# Shaping a nanobody against a Streptomyces recombinase

The target is a resolvase/invertase-type recombinase catalytic domain-containing protein from Streptomyces, possibly just one domain of it.

Target sequence: MGVERFKVIVYVCTAANADLSLSRQECIEHAEMYGWDVVATIVDNTGLSAPQGRTGLSEAVERIKANEAGAILTAYRSMISPRQDEYDQIVAEVEEVGGFLAVRDRER

Starting nanobody, numbered sequentially: EVQLVESGGGLVQAGGSLRLSCVASGIIPGDYMQAWYRQPPGNERDWVATIYGKRTHYADSVKGRFTVSRDNAKNTLYLQMNSLEPEDTATYYCWDFGSGIWGQGTLVTVSS

Predicted starting complex, target first:
Amino acid sequence: MGVERFKVIVYVCTAANADLSLSRQECIEHAEMYGWDVVATIVDNTGLSAPQGRTGLSEAVERIKANEAGAILTAYRSMISPRQDEYDQIVAEVEEVGGFLAVRDRER
Amino acid sequence: EVQLVESGGGLVQAGGSLRLSCVASGIIPGDYMQAWYRQPPGNERDWVATIYGKRTHYADSVKGRFTVSRDNAKNTLYLQMNSLEPEDTATYYCWDFGSGIWGQGTLVTVSS
């Protein structure tokens, strides 16, 4: 019997940052420090200019709704949205389906 | 400055119960994720339970026996531990995601 870990989905989005692989790795390393199980890593390559076209974020929310994980982990607040109102709406969406939006570095 | 202080650990016989407390000082918003972990002697730190909002999650090994809860007015996280087994022997830590801070730990020893 293995140790059960709290399950998370890592989400990263290209937001004019060329270090997407670094941001992904930082999330994985921090999940390991927290003892979390990363059940999927989802990447949006469309940037932040088309939030409705971010199918990866929509998939992450659907997996939370399906109880595949308890949280979405991302590297920066700006990977969700640089706009406070959009950010708050996405947080509310995640919470409505029973999840938590975990942001490693809320200052970026 | 955020500080987390666990208490309530001790020696208990198998089948017994303990209630751990984690008192937070500083700014810990009530909507942030908090968790209990434990580190058995000579082993890695293991996840026990997570709470955020009204949702709770538990490791399979403690489900049905342990209950995590929070009193936001007292800024205190609780872990109610029932039907304790020798395998529950560990140092128990509380953790706050928002601050990234761990408590100092409280030792729970369950004798057979």
């Amino acid at each position: 019997m293995g140790v059960e870990r709290f399950k998370v989905i890592v989400y990263v989005c290209t937001a004019a940052n060329a270090d997407l692989s670094l941001s992904r790795q930082e999330c994985i390393e921090h999940a390991e420090m927290y003892g979390w199980d990363v059940v999927a890593t989802i990447v949006d390559n469309t940037g932040l200019s088309a939030p409705q076209g971010r199918t990866g974020l929509s998939e992450a929310v659907e997996r939370i709704k399906a109880n595949e994980a308890g949280a979405i982990l991302t590297a920066y607040r700006s990977m969700i949205s640089p706009r406070q109102d959009e950010y708050d709406q996405i947080v509310a969406e995640v919470e409505e389906v029973g999840g938590f939006l975990a942001v490693r570095d809320r200052e970026r | 400055e955020v500080q987390l202080v666990e208490s309530g650990g001790g020696l208990v016989q198998a089948g017994g119960s303990l209630r751990l407390s984690c008192v937070a000082s500083g700014i810990i918003p009530g909507d942030y994720m908090q968790a209990w972990y434990r580190q058995p002697p000579g082993n890695e730190r293991d996840w026990v339970a997570t709470i955020y909002g009204k949702r709770t999650h538990y490791a399979d090994s403690v489900k049905g026996r342990f209950t995590v809860s929070r009193d936001n007015a007292k800024n205190t996280l609780y872990l109610q531990m029932n039907s304790l087994e020798p395998e529950d022997t560990a140092t128990y830590y509380c953790w706050d995601f928002g601050s990234g801070i761990w408590g100092q730990g409280t030792l729970v020893t369950v004798s057979s």

All structures and effects here come from a prediction model rather than measurement, so real binding may differ.

## The aromatics of CDR2 and CDR3

What do Y52H and Y58K do? The binder's Y52 lies against target F6, G99 and F100 and hydrogen-bonds to the backbone of G70 and G98, while its Y58 has no steady partner. The mutant is predicted to bind far worse than the starting design, our reference. It cannot be placed reliably, perhaps because histidine is too short to make tyrosine's bonds.

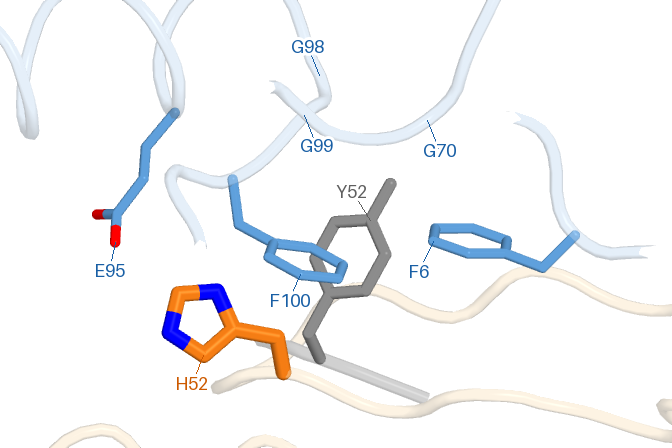
Y52H near target F6, G70, G98 and F100, with the old side chain gray, the new one orange and target residues blue. Here and below, any dashes link polar atoms that lie close in one sampled model; the text goes by what most predictions agree on, which may be fewer bonds.

How about the conservative set Y32F, R55K, W95Y and F97Y? Y32 grazes target F100 and R106, and R55 rests on target G98. W95 and F97 share the target's Y34 and W36, with F97 also reaching F100, A102 and V103. This is a far poorer predicted binder, with no dependable binding mode. Shrinking W95 may loosen the aromatic cluster, but no mutation is isolated.

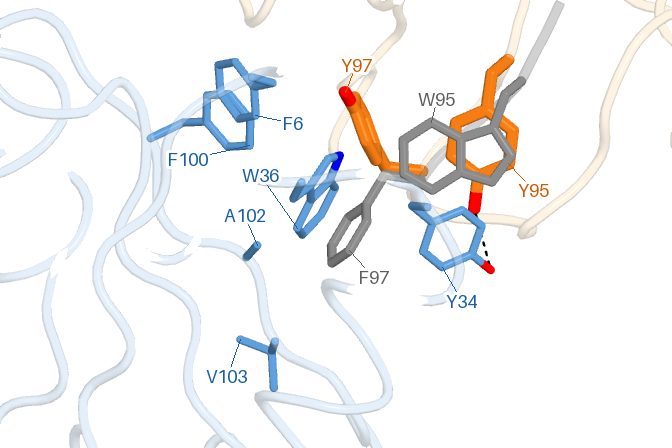
F97Y and W95Y beside target Y34, W36 and F100.

What happens with Y32G, T50D, Y52N and R55F? Besides the contacts of Y32, Y52 and R55, this alters T50, which touches target F6. Predicted binding is far worse, and the complex becomes uncertain. Burying aspartate against phenylalanine is probably costly, as is losing the Y52 ring.

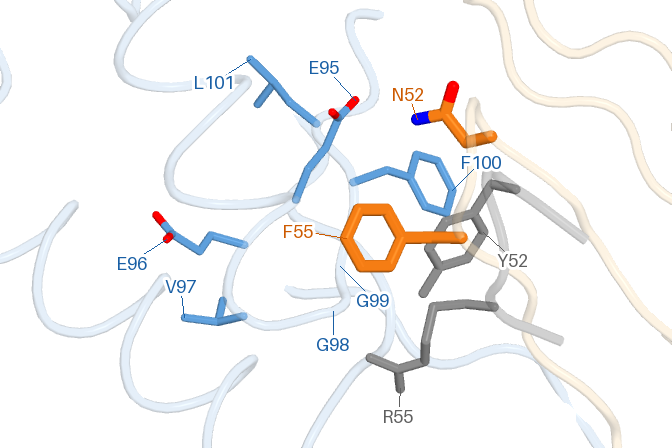
Y52N and R55F near target G98, G99 and F100.

And Y32K, H57L, F97Y and G98Q? Y32 is peripheral, H57 leans on target F6, F97 sits among the target's aromatics, and the binder's G98 has no regular contact. The mutant is predicted to bind better and becomes the reference. Y97 keeps most of the packing and adds hydrogen bonds to target H30 and the V103 backbone, a plausible source of the gain. L57 still meets target F6, Q98 brushes target R106, and K32 has no lasting partner.

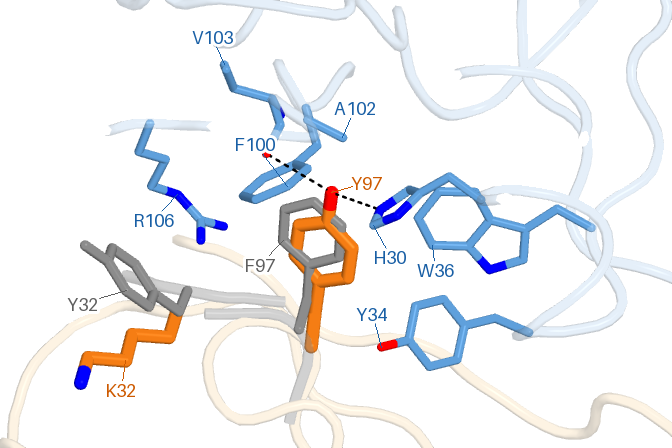
F97Y and Y32K with target H30, Y34, V103 and R106.

## The loops facing target G98 and Y34

Where do Y52F, L57Q, Y97K and Q98Y lead? They replace Y52's bonds to the target backbone, L57's contact with F6, Y97's bonds and packing, and Q98's light touch on R106. The result is a far poorer predicted binder with no convincing fit. Removing both hydroxyls and putting a charge among aromatic rings are likely liabilities.

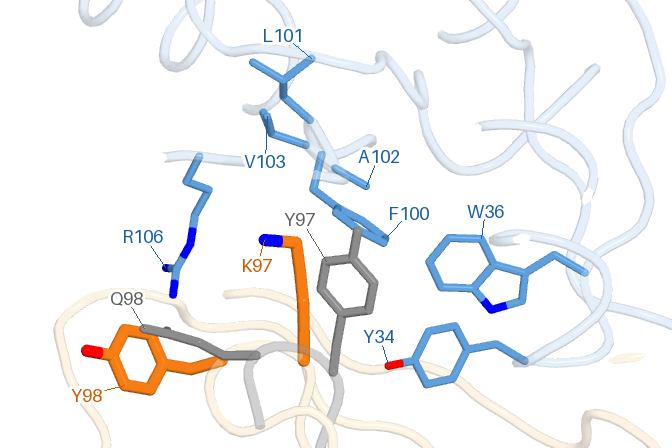
Y97K and Q98Y near target Y34, W36 and R106.

What of R55L, Y97H and G100S? R55 meets target G98, Y97 lies against target H30, Y34 and W36, and G100 skims that same Y34. This mutant is predicted to bind far worse. Its placement is unresolved, possibly because the smaller, more polar histidine fills tyrosine's site poorly.

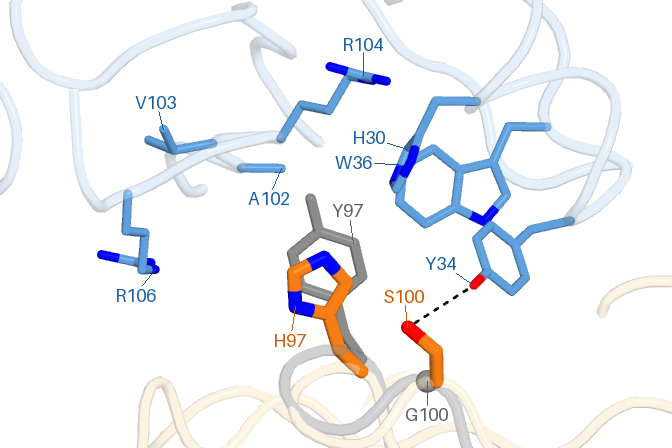
Y97H and G100S beside target H30, Y34 and W36.

How do Y52P and R55L fare? Both old residues engage target G98, with Y52 also reaching G70, G99 and F100. The pair makes a poorer predicted binder. L55 still contacts target G98, but P52 retains only F100, so the lost backbone hydrogen bonds are a likely cause.

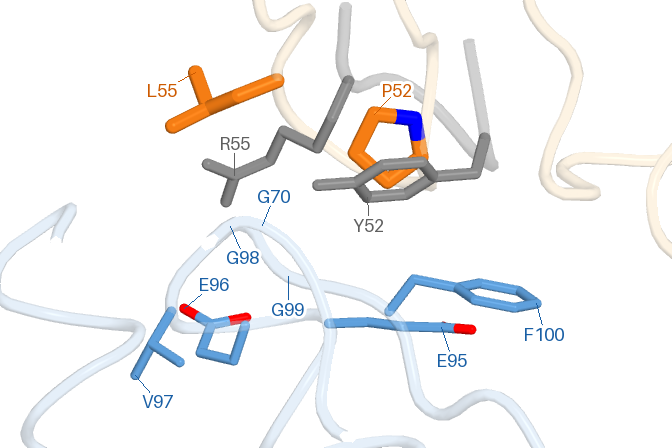
Y52P and R55L near target G70, G98 and F100.

What comes of Y52Q, A59W and G100T? Y52 bonds to the target backbone, A59 touches target E4, and G100 grazes target Y34. Binding is predicted to be far worse. W59 bonds to target E4, T100 settles against Y34, and R55 reaches E95. However, Q52 keeps only target F100, D60 loses its bond to E4, and Y97 leaves F100. The new peripheral contacts apparently cannot repay these losses.

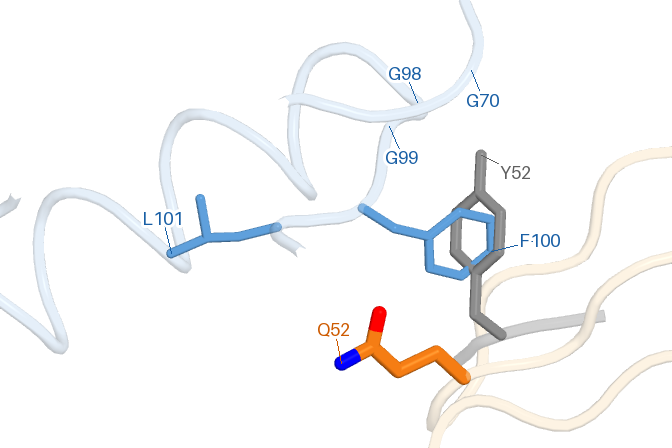
Y52Q with target G70, G98, G99 and F100.

What about R55N, L57F and G100D? The old residues touch target G98, F6 and, faintly, Y34, respectively. This is a better predicted binder, and it takes over as the reference. N55 hydrogen-bonds to the target backbone at E95 and G99, F57 spreads across target F6, G70 and F100, and D100 bonds to target Y34. Any of these could contribute. The binder's Y52 now bonds to target E95.

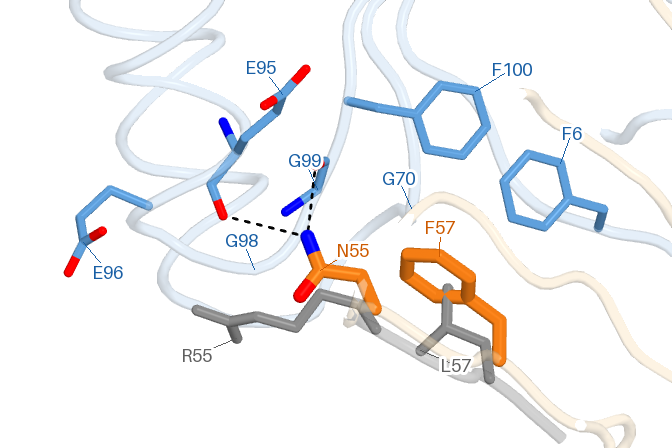
R55N and L57F near target F6, E95, G99 and F100.

## Around target F6, W36 and F100

How does the interface respond to Y52R, A59Y and Y97I? Y52 contacts target E95 and F100, A59 meets E4, and Y97 lies against H30, Y34, W36 and A102. The mutant is predicted to bind far worse, without a trustworthy arrangement. Arginine and isoleucine probably cannot reproduce the flat packing of the two tyrosines.

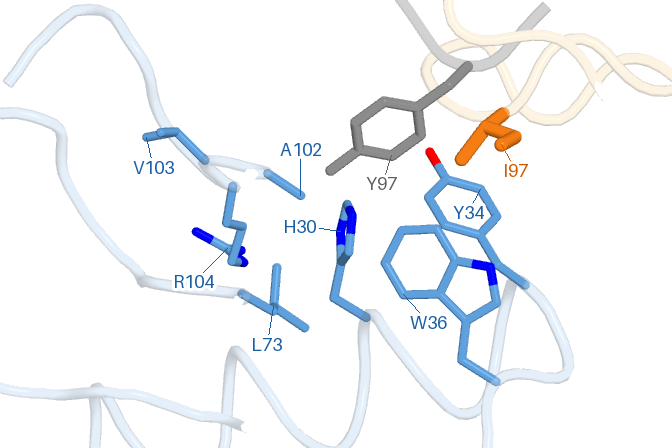
Y97I among target H30, Y34, W36 and A102.

What if the mutations are T50S, F57A and Y97F? T50 and F57 both cover target F6 and F100, and Y97 bonds to target H30. Predicted binding is about the same, so the reference stays. S50 and A57 cover less of the target, and D100 stops packing against Y34. F97 gives up target H30 but picks up F100 and V103, while Y52 gains F6 and Q98 bonds to R106. These gains may offset the losses.

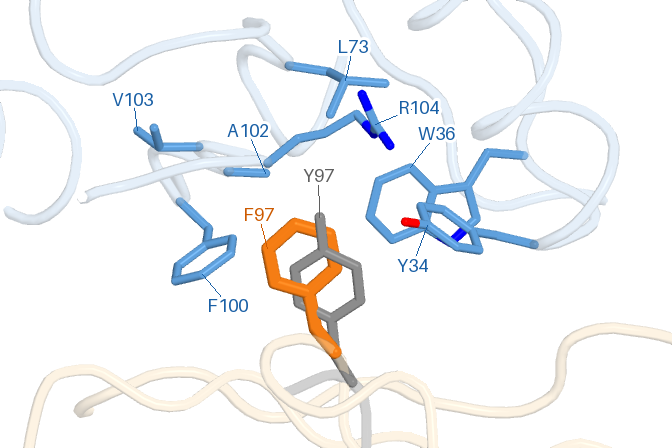
Y97F beside target Y34, W36, F100 and V103.

And Y97F alongside N55P, F57M and D100N? Y97, N55 and D100 all hydrogen-bond to the target, and F57 covers its F6, G70 and F100. This combination is predicted to bind worse. F97 packs as in the previous mutant, but those bonds disappear, M57 misses target F100, and the binder's W47 loses a backbone bond to target E4. The accumulated loss of polar contacts may explain the decline.

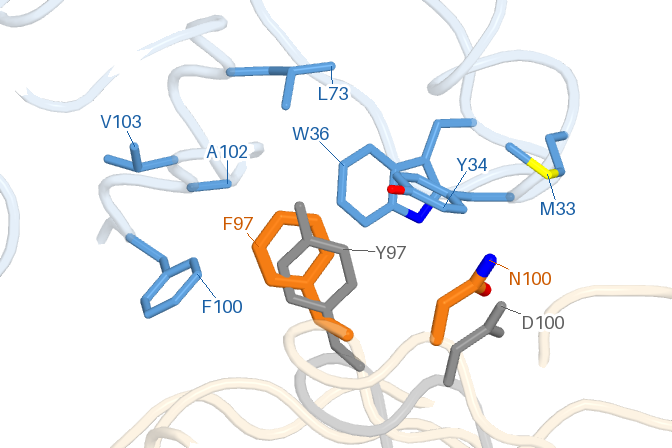
Y97F and D100N near target M33, Y34 and W36.

What follows from M33P, Y52F, F57H and Q98N? The binder's M33 spans target F6, W36 and F100, Y52 bonds to E95, F57 covers F6, G70 and F100, and Q98 brushes R106. A poorer predicted binder results. H57 bonds to the target's G98 backbone and N98 to R106, yet P33 keeps only F100 and F52 loses E95. Thinner packing, the missing hydroxyl or proline's rigidity could each be responsible.

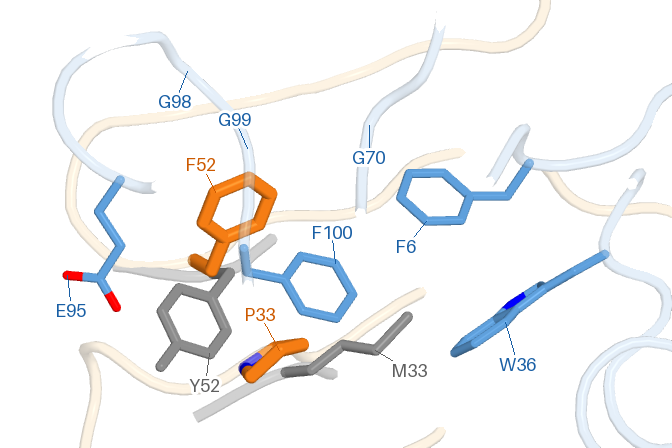
Y52F and M33P with target F6, W36, E95 and F100.

What is the effect of K54G with Y97H? K54 only skims target E96, whereas Y97 nestles against target H30, Y34, W36 and A102. The mutant is predicted to bind far worse, and no reliable complex emerges. Both mutants carrying H97 behave this way, which points to histidine, although glycine could also loosen CDR2.

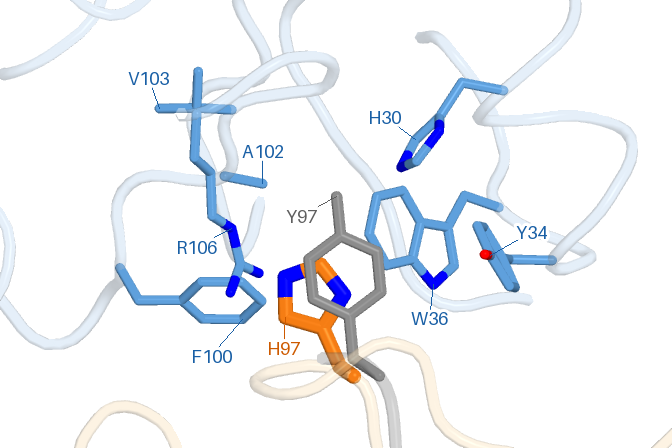
Y97H among target H30, Y34, W36 and A102.

## From target F6 across to E95

How do T50Y and F57Y play out? Both old residues lie against target F6 and F100. The mutant is a far poorer predicted binder, even though Y50 bonds to target W36 and Y57 to the G98 backbone. Both lose target F100, the binder's M33 leaves F6, and its W47 and A59 lose contacts with E4. A bulky residue at 50 may push its neighbors out of position.

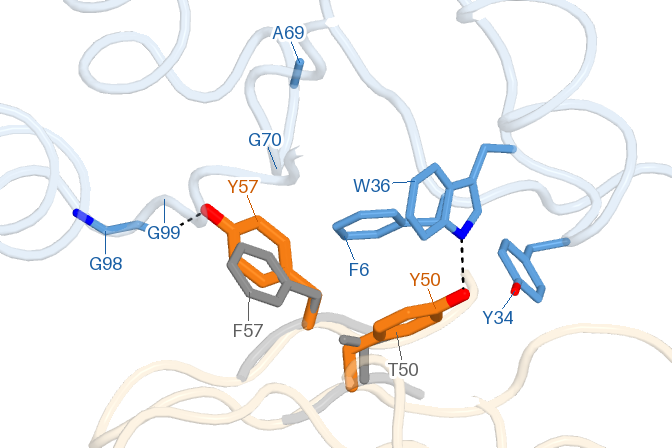
F57Y and T50Y near target F6, W36 and G98.

What do M33V and G53R change? The binder's M33 touches target F6, W36 and F100, while G53 has no consistent contact. This mutant is predicted to bind better and becomes the reference. V33 keeps only target F100, but R53 lies along target E95 and forms a salt bridge with it. That charge pairing is a plausible reason, though neither mutation is tested alone.

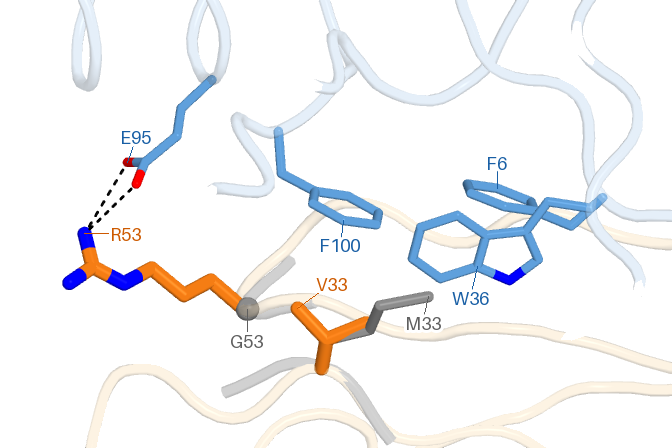
M33V and G53R with target F6, W36, E95 and F100.

## The whole interface

The best design carries Y32K, M33V, G53R, R55N, H57F, F97Y, G98Q and G100D. It has a confidently modelled interface and is predicted to bind far better than the start.

Its sequence: EVQLVESGGGLVQAGGSLRLSCVASGIIPGDKVQAWYRQPPGNERDWVATIYRKNTFYADSVKGRFTVSRDNAKNTLYLQMNSLEPEDTATYYCWDYQSDIWGQGTLVTVSS

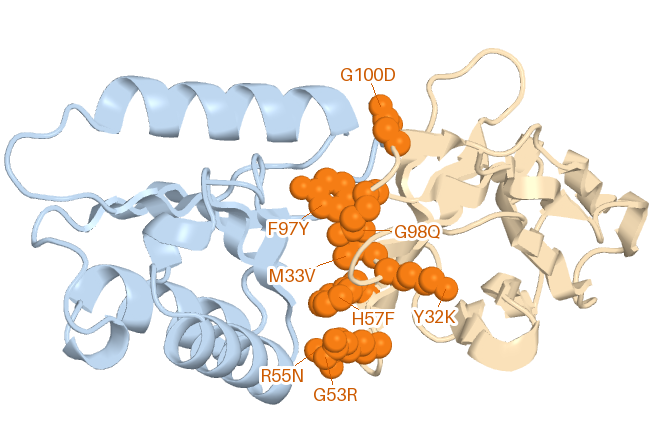
The final complex, with the target pale blue, the binder pale orange and changed side chains as orange spheres.

The predictions favor aromatic packing surrounded by polar contacts. In CDR3, that means W95 and tyrosine or phenylalanine at 97, facing target Y34 and W36. In CDR2, it means Y52 against target F100: every mutant replacing it fares worse, though always with other mutations present. A small residue at 50 suits target F6. F57 offers broad packing there too, although alanine is tolerated in one combination.

Around this core, the favored designs place R53 by target E95, N55 by the neighboring backbone, and D100 by target Y34, while framework W47 and D60 hold target E4.

The predictions argue against histidine, lysine or isoleucine at 97, against bulk or charge at 50, and against gaining new hydrogen bonds at the expense of established packing.